The target was a CARD domain-containing protein from Sinocyclocheilus, possibly a single domain of it.

Target sequence: LKMAEIIVKNKLNLIKWLSSDHVILLQHVQVNQLIPTAQYRELMDMTGKDRVVIKLLDIILGKGENVCRDFLDLLKNDDVNELYPELRGWIKTVDTKDNALCTLIERPKLYSFIPYRHVKNRLKVHLVKLWLIFS

Starting antibody Fv, with heavy and light chains each numbered sequentially: VH: QVQLQESGPGLVKPSETLSLTCSVSGGPIDDVAYTWIRQPPGKGLEWVGYIDDDGDTSYNPSLKSRITISVAPSKNHFSLELTSMTAADTAVYYCARSSKQFRRRFKYWGQGTLVTVSS VL: DIVMTQSPVSLPVTPGEPASISCNSSQSLVNSKGKNQLDWYLQKPGQSPKLMIYLVVIQNFGVPDRFSGSGSGTDFTLKISRVEAEDVGVYYCMQGLQEPPTFGPGTRVDIK

Modelled complex:
Amino acid sequence: LKMAEIIVKNKLNLIKWLSSDHVILLQHVQVNQLIPTAQYRELMDMTGKDRVVIKLLDIILGKGENVCRDFLDLLKNDDVNELYPELRGWIKTVDTKDNALCTLIERPKLYSFIPYRHVKNRLKVHLVKLWLIFS
Amino acid sequence: QVQLQESGPGLVKPSETLSLTCSVSGGPIDDVAYTWIRQPPGKGLEWVGYIDDDGDTSYNPSLKSRITISVAPSKNHFSLELTSMTAADTAVYYCARSSKQFRRRFKYWGQGTLVTVSS
Amino acid sequence: DIVMTQSPVSLPVTPGEPASISCNSSQSLVNSKGKNQLDWYLQKPGQSPKLMIYLVVIQNFGVPDRFSGSGSGTDFTLKISRVEAEDVGVYYCMQGLQEPPTFGPGTRVDIK
Repeated sequence: LKMAEIIVKNKLNLIKWLSSDHVILLQHVQVNQLIPTAQYRELMDMTGKDRVVIKLLDIILGKGENVCRDFLDLLKNDDVNELYPELRGWIKTVDTKDNALCTLIERPKLYSFIPYRHVKNRLKVHLVKLWLIFS
Repeated sequence: QVQLQESGPGLVKPSETLSLTCSVSGGPIDDVAYTWIRQPPGKGLEWVGYIDDDGDTSYNPSLKSRITISVAPSKNHFSLELTSMTAADTAVYYCARSSKQFRRRFKYWGQGTLVTVSS
Repeated sequence: DIVMTQSPVSLPVTPGEPASISCNSSQSLVNSKGKNQLDWYLQKPGQSPKLMIYLVVIQNFGVPDRFSGSGSGTDFTLKISRVEAEDVGVYYCMQGLQEPPTFGPGTRVDIK
């Protein structure tokens, strides 16, 4: 599932959710270097909360899959999502881990006691190998 | 919209136990941490300890044996008990709220309540 | 415990003039993700402390652009480009890298 598709499918919701507190979001975007300083300054100088969020999302979408993933990961940060209740609930359901199955295969886990928030993708590939290791 | 309010006695006798409650309204009830911070009159701020929504705690080592912090099952208030009070414990006591992920970043504070230890 | 120091202890400023407050930690505040765990709080007279800046540089909700932070490692600075009457109070830096989190002793900013 492409990160850009997640953003596009939810774009109207993201505009609604992010418009009220966009200044804090932009600071996190800048600090994490998701966009160049010049674009950050351009966004900070714009009027219209919705227009700012729309342009930010369009810039992120234009920068490719890794920046889209980094943006979605940024939205998982509690400093970013805490003032956006609907975003906070939604972003927890978004899987941004592109290589989770490969990680599970290369790092066998002892099971039973480990909570599974990372487990979503572990069962899709090479389950037989992982089964023999998890004892 | 998150609001915190401390309540409890303003005067405590030496050697007695302080019991304070912080009422919490607004904001999510999960993935949160609640902290007690105190400030002796005219002095700086001292972290007392925290509890998160799962009941996990951590206490300032300088006070650890005297502290109990708990959260109500409803998660709409949490409390501090501090035993064996002395004059050195006279302070304004604040409750504060953070996300669980950043439990040492205090974005929301109560108004504070002065506790005086007097014989 | 990480010891935090601040200078100056007291800073009288004429309205409209800049102010600069230094904070030093006894050890680096950089965490495993490369982020400096240094926050600034303001306690206005008669009020509880309020978070002003976190992660050295990020202004919290409602904080005016005239407040900015800088620094890394063990040395940090809070600047107010043009002090206003509402800015009076005691400014505390705080390290959030480890427990117990510790505050600096405070810098009192007054308007003359």

All structures were computed, and every effect on binding was a prediction from the modelled interface rather than a measurement.

## Design 1: light position 58

With light isoleucine 58 changed to valine, the binder was predicted to grip the target far less tightly. In CDR-L2, Ile58 had rested against the target's helical residues Gln27, His28 and Val31. Valine is only one carbon smaller, yet no reliable binding arrangement emerged, suggesting a need for isoleucine's full reach. The starting design remained the parent sequence, the best so far and the basis for comparison.

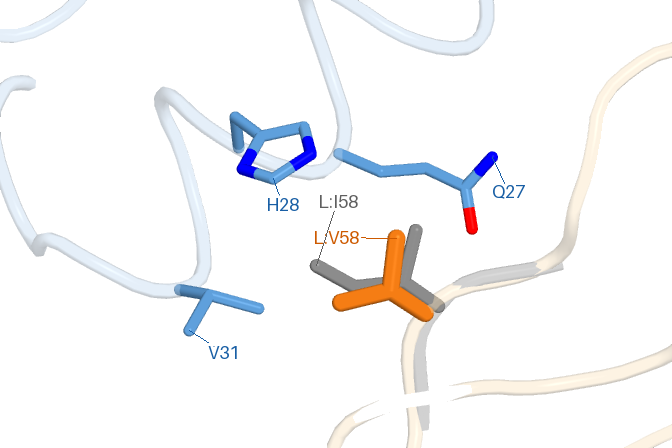
Light isoleucine 58 (gray) to valine (orange), overlaid on the parent pose, with target Gln27, His28 and Val31 (blue). In every panel, a dashed line is a polar contact in that particular model; only those that persist from model to model count as bonds in the text.

## Design 2: heavy positions 99 and 107

The predicted effect of heavy serine 99 to isoleucine with heavy lysine 107 to leucine was a large reduction in binding. In CDR-H3, Ser99 had hydrogen-bonded to target Asp78, and Lys107 had formed salt bridges with target Asp79 and Glu82. Hydrocarbon side chains can do neither, which may explain the uncertain placement of this variant, although the substitutions were not tested separately.

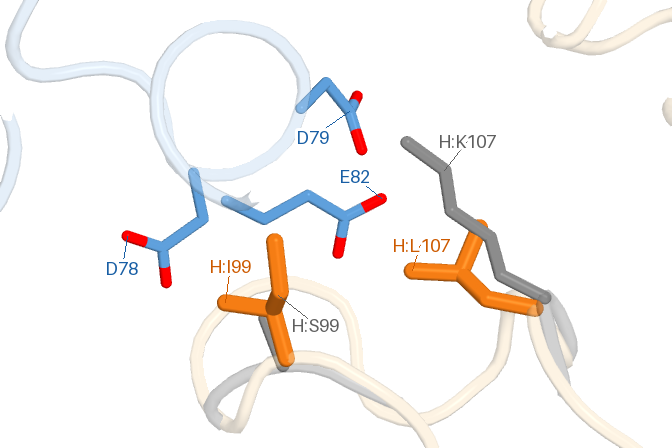
Heavy serine 99 to isoleucine and lysine 107 to leucine, overlaid on the parent pose, with target Asp78, Asp79 and Glu82.

## Design 3: heavy position 30

Changing heavy aspartate 30 to glutamate was expected to make binding much weaker. This CDR-H1 residue had hydrogen-bonded through its backbone to target Arg88, and the variant could not be positioned reliably. Glutamate keeps both backbone and charge, so the contacts did not explain the loss.

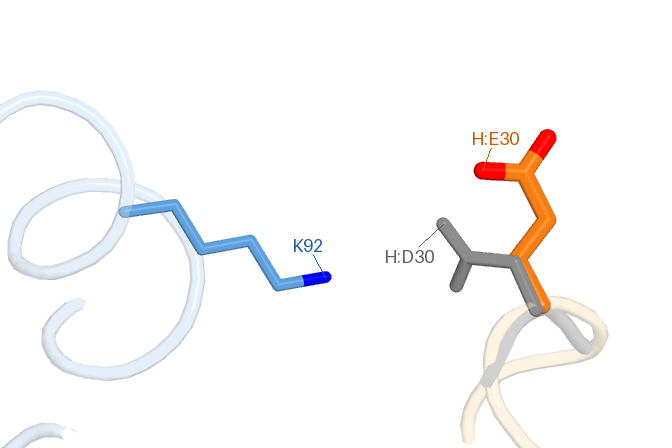
Heavy aspartate 30 to glutamate, overlaid on the parent pose, with target Lys92.

## Design 4: heavy position 99

Carrying heavy serine 99 to aspartate, the binder formed a far weaker predicted interaction than the parent sequence. No dependable complex was obtained. The substitution replaced a hydroxyl bonded to target Asp78 with a carboxylate, which probably repelled that residue.

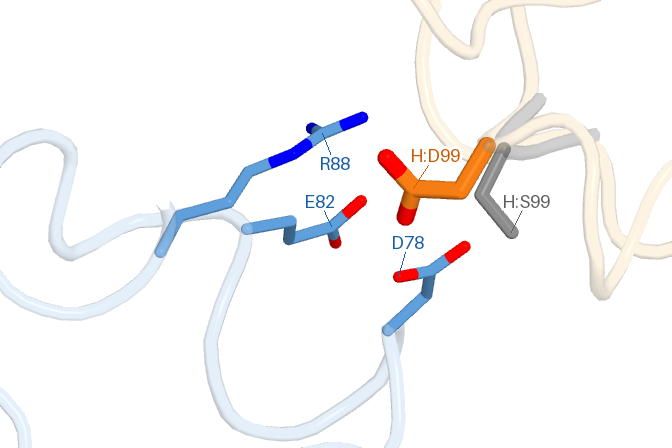
Heavy serine 99 to aspartate, overlaid on the parent pose, with target Asp78, Glu82 and Arg88.

## Design 5: heavy position 28 and light position 54

Heavy proline 28 to asparagine with light tyrosine 54 to glutamine left the modelled hold on the target far looser. Pro28 in CDR-H1 had lain against target Arg88, while the framework residue Tyr54 had hydrogen-bonded to target His28 and contacted both it and Asp79. The variant had no well-defined binding mode. Losing either the rigid proline or the broad aromatic ring could have been responsible.

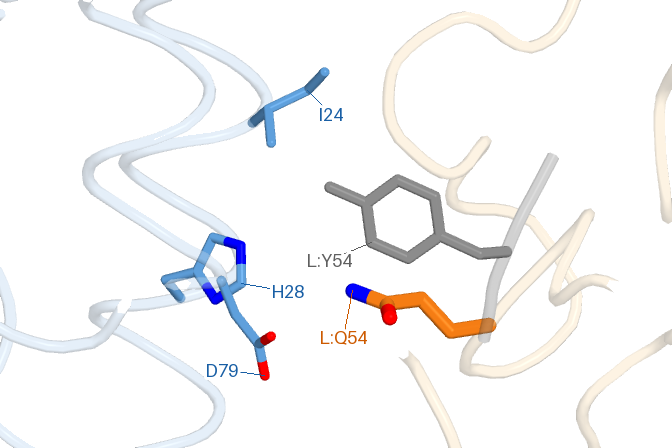
Light tyrosine 54 to glutamine, with target Ile24, His28 and Asp79.

## Design 6: heavy position 107 and light position 35

With heavy lysine 107 changed to arginine and light lysine 35 to isoleucine, the binder was predicted to grip the target more tightly. Arg107 preserved the salt bridges to target Asp79 and Glu82. In CDR-L1, Lys35 had only grazed target Val31 and Asn32, and Ile35 made no persistent contact. Arginine's broad charged group may have suited the carboxylates, or removing a charge near Val31 may have helped, but neither effect was isolated. This design became the parent sequence.

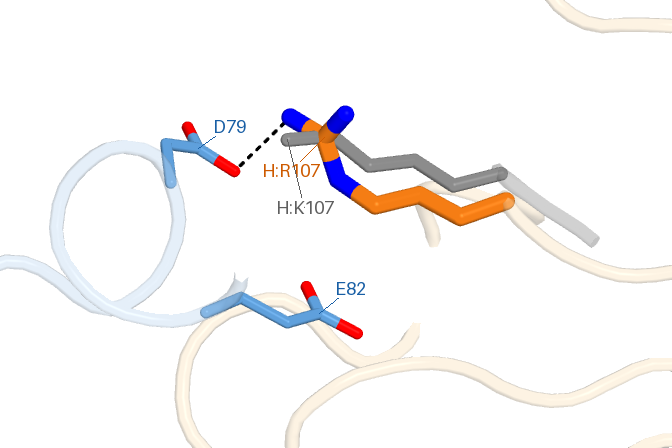
Heavy lysine 107 to arginine, with target Asp79 and Glu82.

## Design 7: heavy position 108

The computed effect of heavy tyrosine 108 to leucine was a reduction in binding. Tyr108 in CDR-H3 had made marginal contact with target Glu82, and leucine kept no regular contact. So small a change explained little, although the ring may have supported the loop.

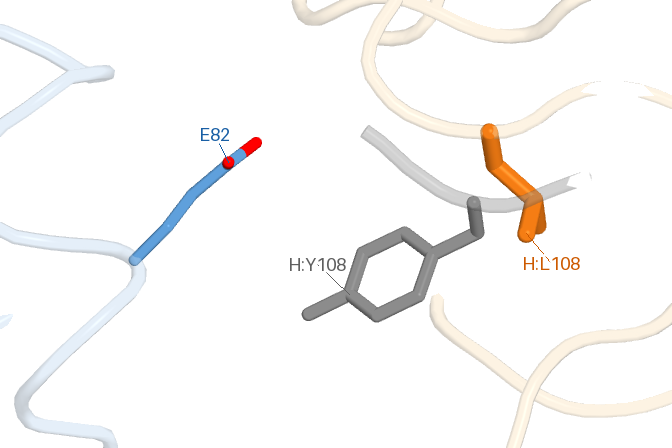
Heavy tyrosine 108 to leucine, with target Glu82.

## Design 8: heavy position 102

Changing heavy phenylalanine 102 to asparagine was expected to make binding stronger. The CDR-H3 phenylalanine had lain against target Asn77, a loop residue, and the helical Asp78 and Asp79. Asparagine stayed against Asp79 and hydrogen-bonded to it and to Asn77, suggesting that this polar surface preferred a polar partner.

Elsewhere, heavy Gln101 shifted its packing from target Asp78 to Asn77, light Ile35 reached target Val31, and heavy Arg107 lost its salt bridge to target Glu82. This design became the parent sequence.

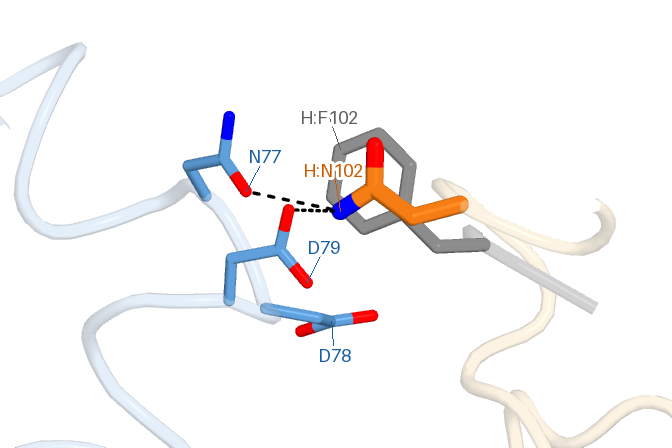
Heavy phenylalanine 102 to asparagine, with target Asn77, Asp78 and Asp79.

## Design 9: light position 30

Carrying light valine 30 to leucine, the binder formed a predicted interaction that roughly matched that of the parent sequence. Neither side chain at this CDR-L1 position engaged the target consistently, in keeping with the neutral result. The substitution was not retained.

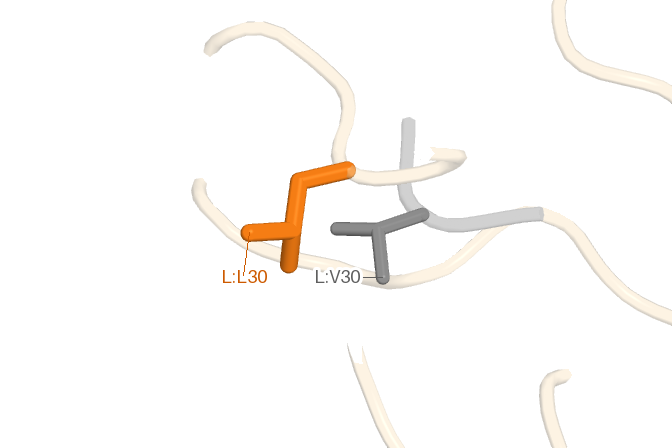
Light valine 30 to leucine, with no target residue near enough to draw.

## Design 10: light position 60

Light asparagine 60 to arginine left the modelled hold on the target looser. Asn60 in CDR-L2 had brushed target Ile24, whereas arginine found no lasting partner. The salt bridge to target Glu82 also passed from heavy Arg97 to heavy Arg107. Neither change clearly accounted for the decline.

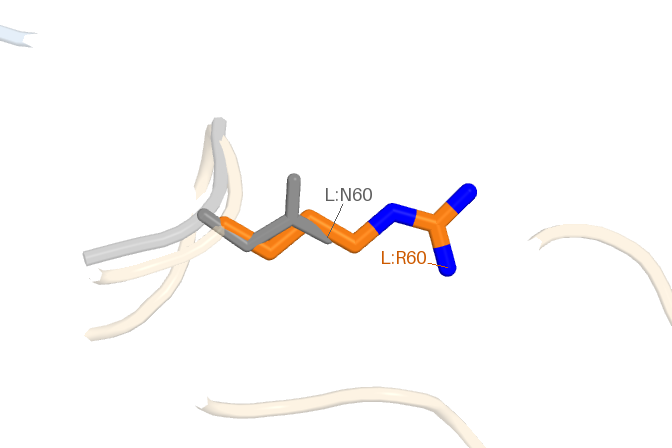
Light asparagine 60 to arginine, with no target residue near enough to draw.

## Design 11: heavy positions 31 and 102

With heavy aspartate 31 changed to glutamate and heavy asparagine 102 to arginine, the binder was predicted to grip the target less tightly. Asp31 in CDR-H1 had formed a salt bridge with target Lys92, but Glu31 only skimmed Lys92 and Arg88. Arg102 kept the hydrogen bond to target Asn77 and formed a salt bridge with Asp79.

Heavy Gln101 returned from target Asn77 to Asp78, and heavy Arg107 replaced heavy Arg97 at target Glu82. The lost Lys92 bridge was a plausible cause, but the paired substitutions left this unresolved.

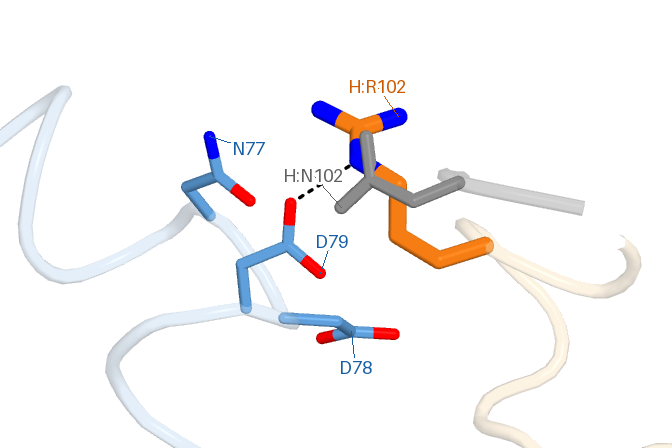
Heavy asparagine 102 to arginine, with target Asn77, Asp78 and Asp79.

## Design 12: light position 56

The predicted effect of light valine 56 to alanine was an improvement in binding. Neither residue made sustained contact with the target, so the contacts offered no explanation. The smaller side chain may have let CDR-L2 settle more favorably. This design became the parent sequence.

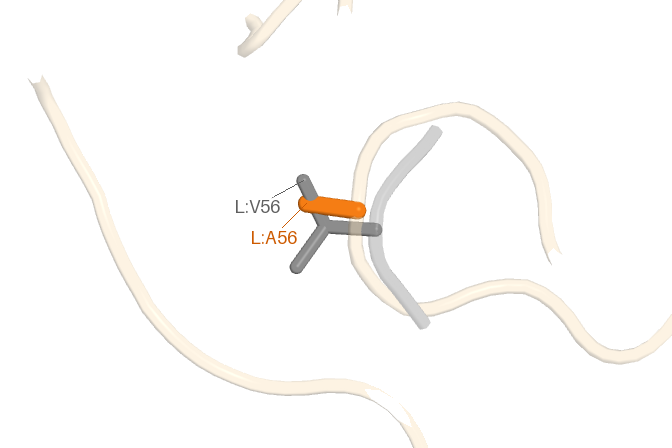
Light valine 56 to alanine, with no target residue near enough to draw.

## Design 13: light position 58

Changing light isoleucine 58 to threonine was expected to make binding much weaker. Threonine still met target Gln27 but lost His28 and Val31, and a new contact between light Phe61 and target Ile24 did not compensate. Like valine, threonine keeps isoleucine's branching but is shorter, again pointing to reach.

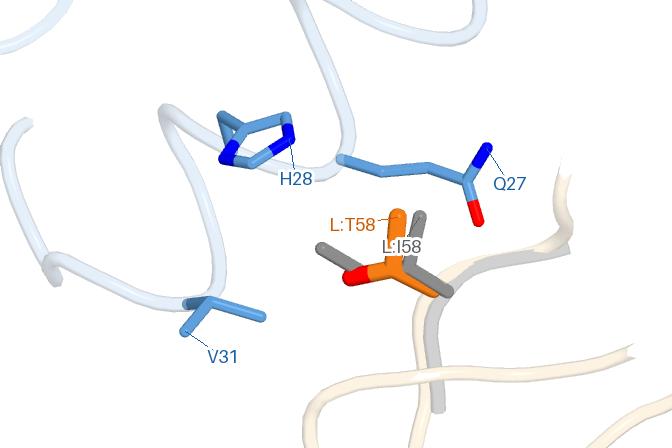
Light isoleucine 58 to threonine, with target Gln27, His28 and Val31.

## Design 14: light position 58

Carrying light isoleucine 58 to serine, the binder formed a far weaker predicted interaction than the parent sequence. Its placement on the target was uncertain. Smaller still and polar, serine presumably could not cover target Gln27, His28 and Val31 as isoleucine had.

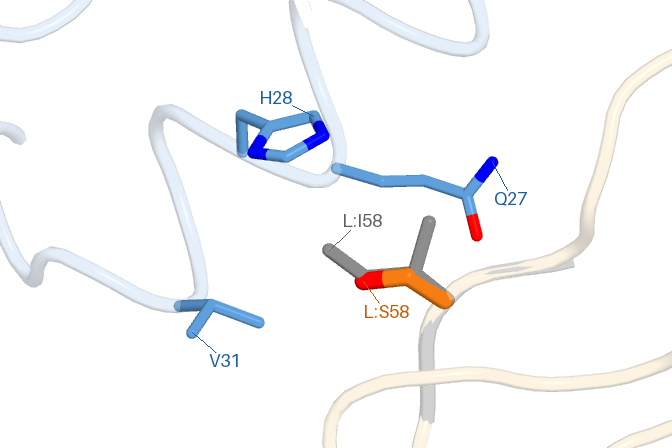
Light isoleucine 58 to serine, overlaid on the parent pose, with target Gln27, His28 and Val31.

## Design 15: heavy position 102

Heavy asparagine 102 to lysine left the modelled hold on the target about as it was. Lysine gave up the hydrogen bonds to target Asn77 and Asp79 but lay against Asp79. Heavy Arg105 also gained packing against Asp79, and heavy Arg107 regained its salt bridge to target Glu82. These gains may have offset the loss, so asparagine's particular bonds appeared dispensable. The parent sequence was kept.

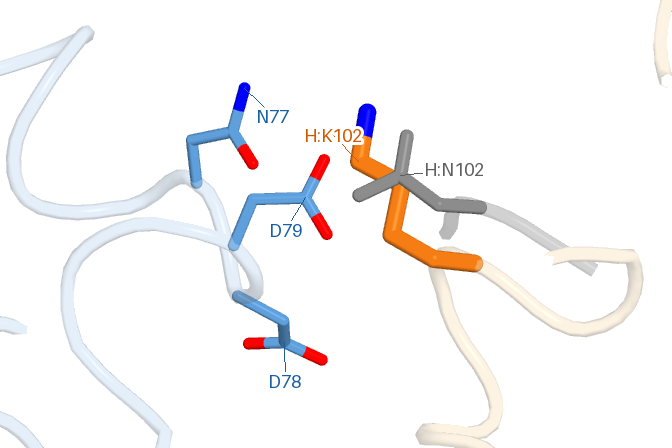
Heavy asparagine 102 to lysine, with target Asn77, Asp78 and Asp79.

## Design 16: heavy position 101

With heavy glutamine 101 changed to serine, the binder was predicted to grip the target less tightly. From CDR-H3, Gln101 had hydrogen-bonded to the backbone of target Lys76 and Asp78 while resting on Asn77. Serine bonded only to Asp78 and was probably too short to span this stretch.

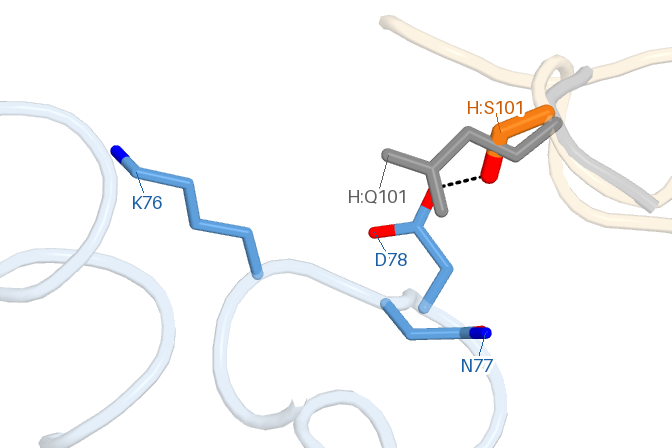
Heavy glutamine 101 to serine, with target Lys76, Asn77 and Asp78.

## Final design and target preferences

Design 12 was the best overall, with far stronger predicted binding than the starting design. It carried heavy phenylalanine 102 to asparagine, heavy lysine 107 to arginine, light lysine 35 to isoleucine and light valine 56 to alanine.

Final sequence: VH: QVQLQESGPGLVKPSETLSLTCSVSGGPIDDVAYTWIRQPPGKGLEWVGYIDDDGDTSYNPSLKSRITISVAPSKNHFSLELTSMTAADTAVYYCARSSKQNRRRFRYWGQGTLVTVSS VL: DIVMTQSPVSLPVTPGEPASISCNSSQSLVNSKGINQLDWYLQKPGQSPKLMIYLAVIQNFGVPDRFSGSGSGTDFTLKISRVEAEDVGVYYCMQGLQEPPTFGPGTRVDIK

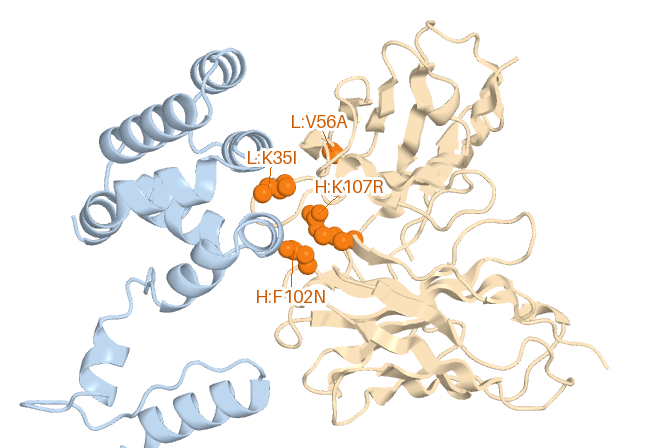
The final complex, with the target pale blue, the binder pale orange and side chains that differ from the start as orange spheres.

At the target's acidic patch, the predictions favored a polar, positively charged CDR-H3. Heavy Arg97 paired with target Glu82, and heavy Arg105 and Arg107 with Asp79. The preferred heavy residues nearby were a small, uncharged serine at 99, a long amide at 101, and asparagine or lysine rather than phenylalanine at 102. At the target's basic patch, heavy Asp30 and Asp31 paired with Lys92, and heavy Pro28 lay against Arg88.

On the target helix bearing Gln27, His28 and Val31, the predictions favored a full-length hydrophobic isoleucine at light 58. It was accompanied by light Tyr54 at His28, light Ile35 at Val31 and the backbone of light Gln59 at Gln27. Just outside the interface, alanine was preferred to valine at light 56.

The predictions argued most strongly against shortening light 58, placing an acid at heavy 99 or lengthening heavy Asp30. They also disfavored serine at heavy 101, leucine at heavy 108 and arginine at light 60.